# Side-chain swaps in a minibinder against an archaeal 23S rRNA methyltransferase

The target was an archaeal 23S rRNA (pseudouridine1915-N3)-methyltransferase.

Target sequence: MGRVTVHTHGVPKDKAMGQLIGRYGARIKSRGVSLEHHPGKLDGVAYVQRLLAQSGRLILLDEAGVHEDSLAFTRRFEGWKLASDDVHLAVGPAEGWPMHEGLQTVERLSLSSMTFPHELAAVMIVEQLYRSTELLRGSEYHKA

Starting binder sequence: SSEFRSVFSVVRRFIEEGYLDAEQAIRLLDLLYDDMEEDGAGDPEDVEEFERYYAKVRERYRRR

All structures, and all verdicts on whether a swap strengthened, weakened or maintained binding, came from computation rather than measurement.

## The contact faces of helices 1 and 2

The first variant combined L28I and L31I in binder helix 2. L28 had packed against target M124 and E127, while L31 had lain against target Y24, E127 and Y130 and made a backbone hydrogen bond to Y24. The pair was predicted to be deleterious, and the starting design remained the baseline. No reliable bound pose emerged. Isoleucine branches closer to the backbone than leucine and may have fitted poorly, at either position or both.

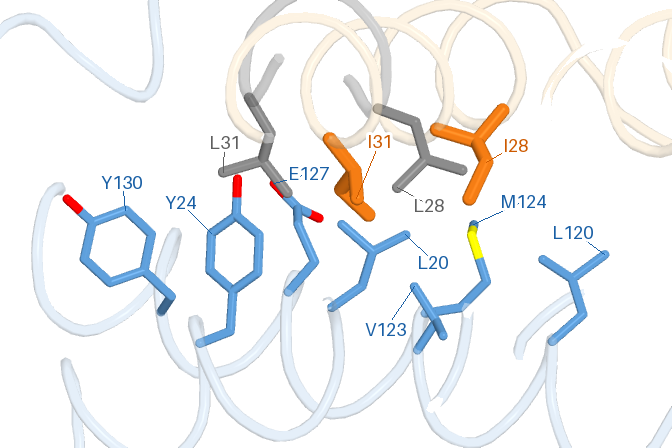
Swaps L28I and L31I near target Y24, M124, E127 and Y130, with old side chains in gray, new ones in orange and target residues in blue. Dashes in these pictures mark polar contacts in a single prediction; the text follows the consensus of the predictions, so the two can differ.

In helix 1, E3H replaced a glutamate that rested against target Q19. Its predicted effect was neutral, so it was not kept. Histidine touched the same residue, suggesting that this contact did not need a negative charge.

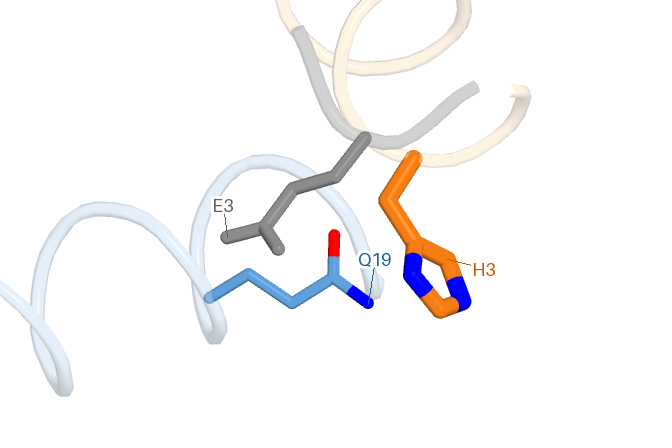
E3H beside target Q19.

The next variant paired F14Y in helix 1 with D34E in helix 2. F14 had packed on target M17 and L120, whereas D34 had no stable contact. The combination was predicted to be beneficial and became the baseline. Y14 preserved the aromatic packing, and E34 formed a hydrogen bond to target Y130 and a salt bridge to target R131. Binder R27 also lost its contact with the like-charged R131. The longer reach of glutamate offered a plausible explanation, but neither swap was tested alone.

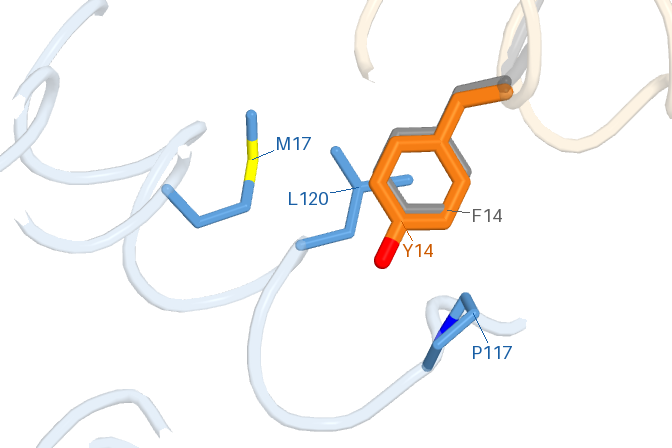
F14Y with target M17, P117 and L120.

V10A and L20K were introduced together. Binder V10, in helix 1, had contacted target A16 and M17, and binder L20, in the following loop, had contacted target L120 and M124. The prediction was strongly deleterious, and both swaps were dropped. The complex could not be modelled with confidence. Shrinking one hydrophobic side chain and placing a charge against a nonpolar patch could each have been costly.

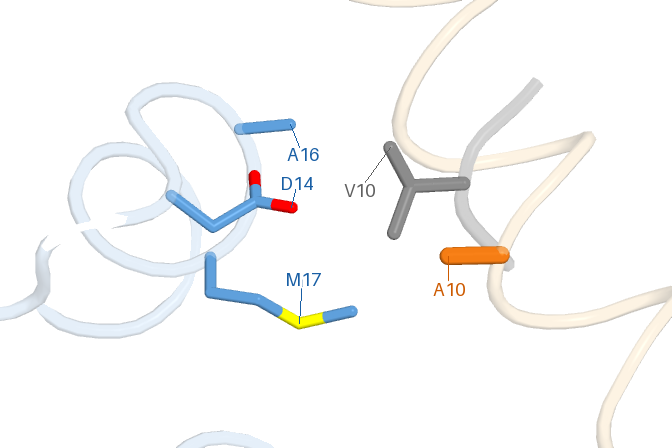
V10A near target D14, A16 and M17.

## The middle of helix 2 and the preceding loop

L31F exchanged the binder leucine that lay against target Y24, E127 and Y130. This single swap was predicted to be beneficial and joined the baseline. F31 kept contact with target Y24 and Y130 and extended to target L20, R23 and R27, while binder L28 gained packing on Y24. The broad ring probably filled this site better, outweighing losses that included the hydrogen bonds to Y24 and the salt bridge from binder E34 to target R131.

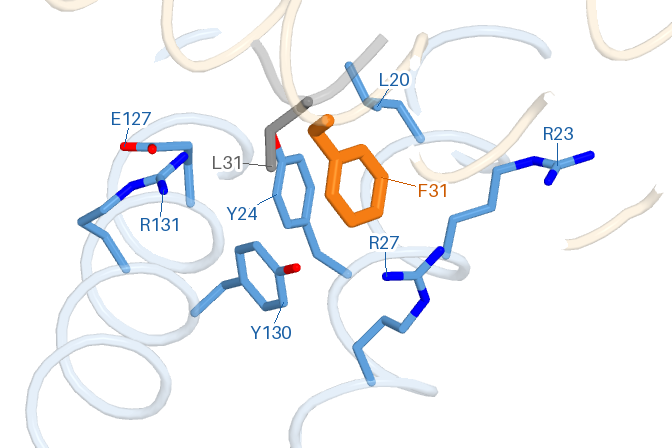
L31F among target L20, R23, Y24, R27, E127 and Y130.

One helical turn away, L28Y altered a binder residue that packed on target Y24, M124 and E127. The model rated it deleterious, and leucine was retained. Y28 touched target V123 in place of M124, and binder Y19 and L20 both lost contact with target L120. The larger side chain may have shifted the neighboring loop away from its hydrophobic patch.

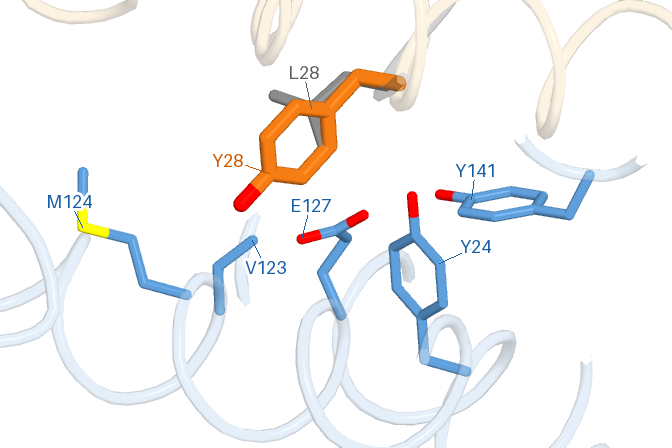
L28Y with target Y24, V123, M124 and E127.

Another variant carried L20F and R27W. Binder L20 had packed on target L120 and M124. Binder R27 had formed a salt bridge with target E127 while lying against the like-charged R131. Together the swaps were predicted to be neutral and were not adopted. F20 touched only M124, and W27 lay against target R131, E134, L135 and Y141. New salt bridges joined binder E23 to target R131 and binder E34 to target R27. These gains may have offset the lost bridge to E127 and the departure of binder Q24 and L28 from target M124.

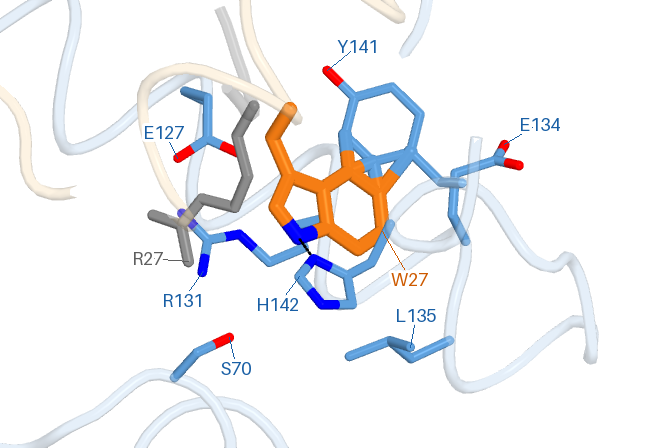
R27W near target E127, R131, E134, L135 and Y141.

## Helices 1 and 3

E3D shortened a binder glutamate that, in the current baseline, packed on target Q19 and formed a salt bridge with target R23. The computed outcome was neutral, leaving the baseline unchanged. D3 retained only the Q19 contact, which implied that the bridge contributed little.

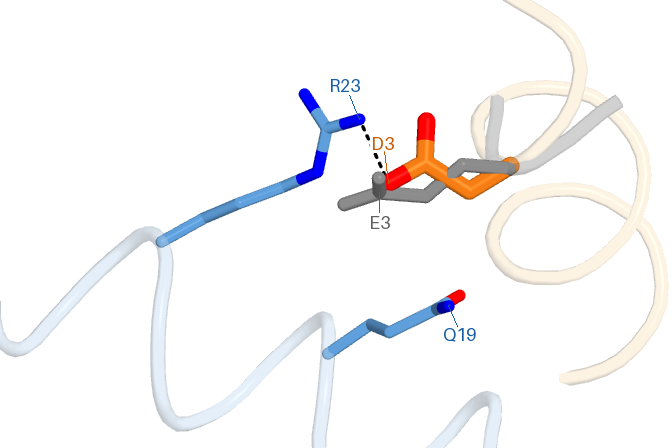
E3D with target Q19 and R23.

V47A trimmed a residue in binder helix 3 that had no persistent contact with the target. It too was predicted to be neutral and was set aside. Alanine likewise made no steady contact, consistent with a position outside the interface.

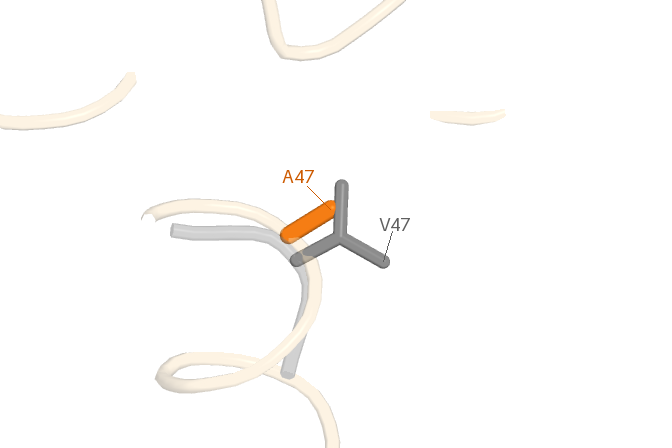
V47A, with no target residue near enough to be drawn.

V7N and Y14W changed the face of helix 1. Binder V7 had packed on target A16 and L20, and binder Y14 on target M17, P117 and L120. A deleterious effect was predicted, and neither swap was carried forward. N7 still touched target L20 and hydrogen-bonded to target Q19, while W14 contacted target M17, L20, L120 and V123. Binder V10 lost target M17, however, and binder F31 lost target L20. Either the polar asparagine or the bulky indole could have disturbed the packing.

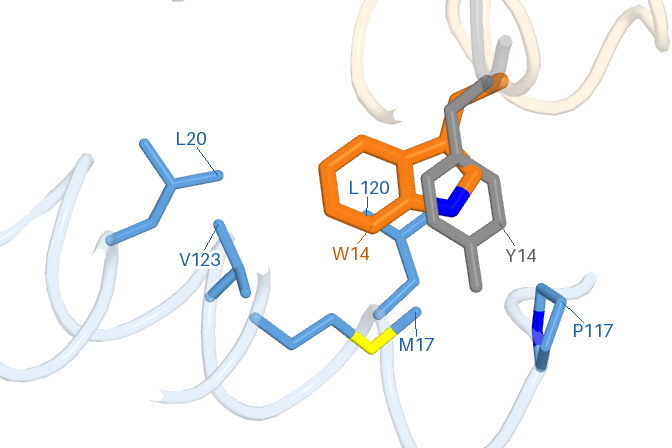
Y14W among target M17, L20, P117, L120 and V123.

## Position 31 and the charged rim

F31M replaced the binder ring that contacted target L20, R23, Y24, R27 and Y130. The swap was predicted to be strongly deleterious, so phenylalanine stayed. M31 no longer reached target L20 or R23, and binder V7 lost target A16. A narrow, flexible chain probably filled the site less well, and new polar contacts from binder R27 and E34 evidently did not compensate.

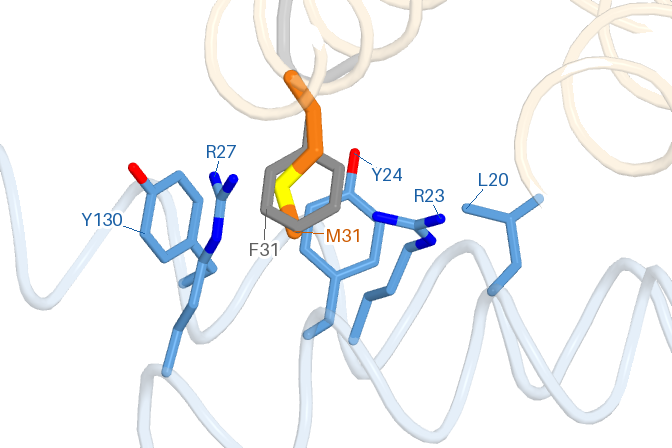
F31M with target L20, R23, Y24, R27 and Y130.

In helix 1, R13M removed an arginine that formed a salt bridge with target D14. The prediction was neutral, and the baseline stood. M13 had no lasting target contact, so the bridge appeared dispensable, as solvent-exposed ion pairs often are.

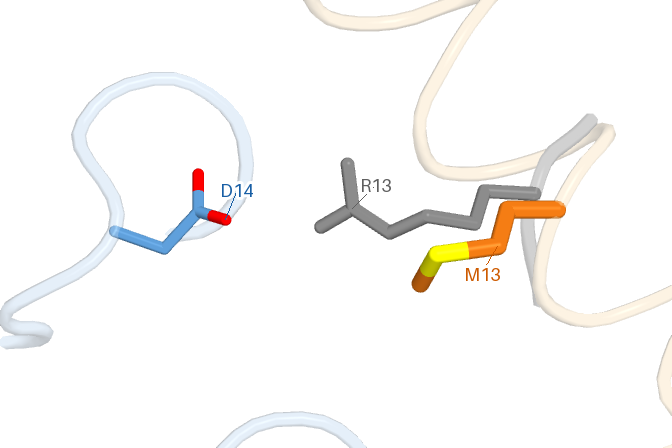
R13M beside target D14.

F31Y added a hydroxyl to the binder ring lying among target L20, R23, Y24, R27 and Y130. Binding was predicted to suffer a strongly deleterious effect, and the variant was discarded. Y31 kept all those contacts and added hydrogen bonds to target R27 and the backbone of target R23 and Y24. The contacts alone did not explain the result. Possibly the hydroxyl crowded the site, or cost more to strip of water than its hydrogen bonds repaid.

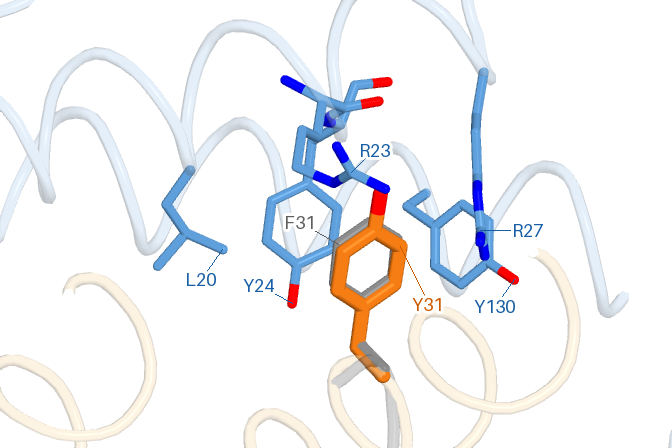
F31Y among target L20, R23, Y24, R27 and Y130.

E3G and E23S removed two binder glutamates. E3 had contacted target Q19 and R23, whereas E23, in helix 2, had only grazed target S70. The pair was computed to be neutral and was not retained. G3 made marginal contact with Q19 and R23, and S23 made no steady contact, suggesting that neither glutamate was important here.

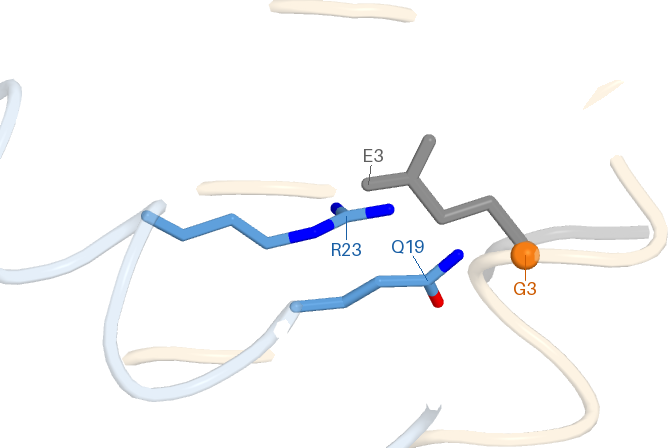
E3G near target Q19 and R23.

## Helices 1 and 2 around target R23 and R27

E38T replaced a helix 2 glutamate that was paired with target R27. A neutral outcome was predicted, and the baseline did not change. T38 only brushed that arginine, indicating another salt bridge of apparently little value.

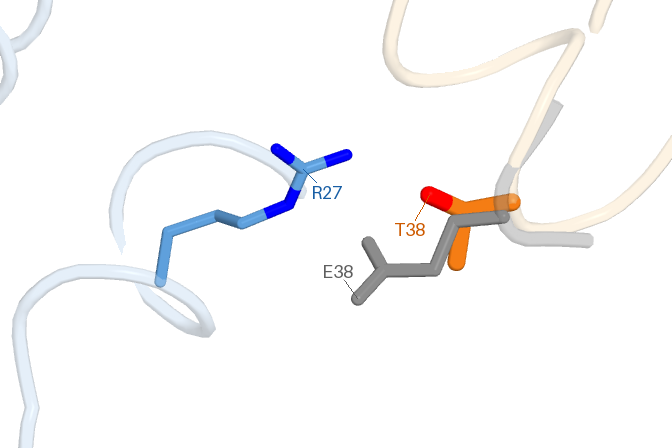
E38T beside target R27.

V7I and F31W enlarged two binder side chains. V7 had packed on target A16 and L20, and F31 on target L20, R23, Y24, R27 and Y130. This variant was predicted to be strongly deleterious and was rejected. I7 exchanged target A16 for Q19, W31 added target Y141, and binder E34 lost its hydrogen bond to target Y130. An oversized indole would fit the sensitivity seen at position 31, although a contribution from I7 could not be excluded.

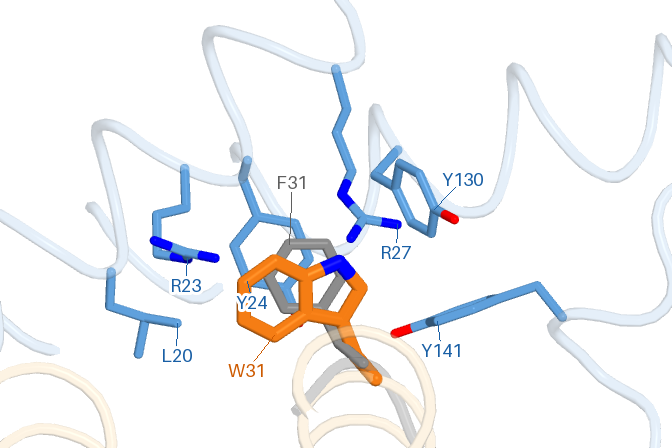
F31W with target L20, R23, Y24, R27, Y130 and Y141.

D35L replaced a helix 2 aspartate that packed on target R23 and formed salt bridges with target R23 and R27. The swap was predicted to be beneficial and became the baseline. L35 kept only the packing on R23, so the contacts did not account for the gain. Leucine may have covered the aliphatic stem of the arginine better, and it generally favors helices more than aspartate does.

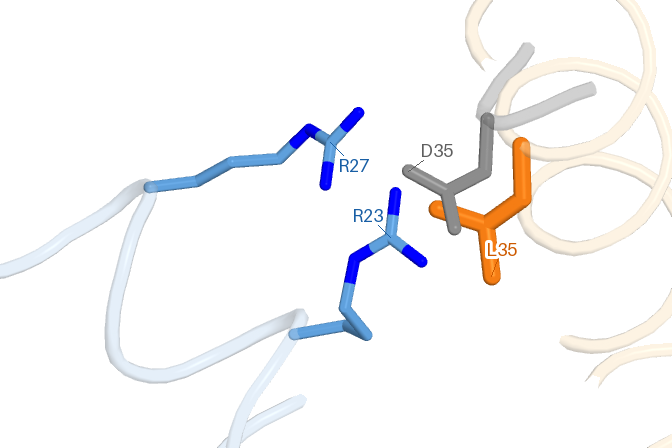
D35L with target R23 and R27.

## The complete interface

The best design carried F14Y, L31F, D34E and D35L. It was predicted to bind far better than the starting design, with a confidently modelled interface.

Final binder sequence: SSEFRSVFSVVRRYIEEGYLDAEQAIRLLDFLYELMEEDGAGDPEDVEEFERYYAKVRERYRRR

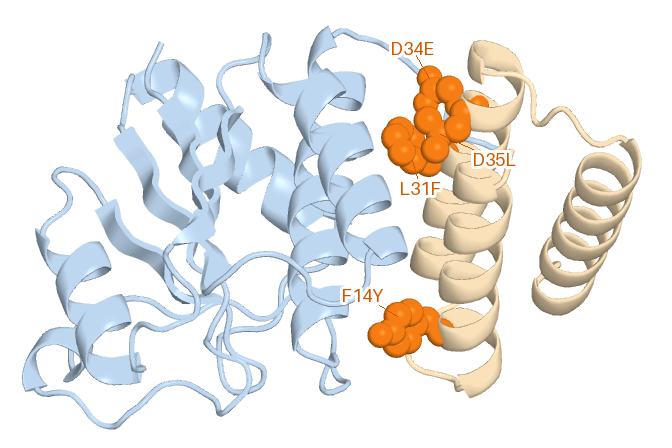
The final complex, with the target in pale blue, the binder in pale orange and side chains differing from the start as orange spheres.

The predictions favored a closely fitted, largely hydrophobic interface centered on binder position 31. Phenylalanine suited this site beside target Y24 and Y130 better than leucine, and far better than methionine or tyrosine. Leucine was preferred to tyrosine at binder position 28, against target M124, and to aspartate at position 35, against target R23.

Binder V7, V10, Y14, Y19 and L20 covered the target patch formed by A16, M17, L20, P117, L120 and M124. Evidence here came from paired swaps, which favored keeping valines at 7 and 10, a nonpolar residue at 20, and tyrosine at 14 together with glutamate at 34, the partner of target Y130.

Salt bridges from binder positions 3, 13 and 38 appeared optional. The predictions argued against a hydroxyl on the ring at 31 and added bulk at 28. Less directly, they also disfavored isoleucines at 28 and 31, tryptophan at 14 or 31, and a charge at 20.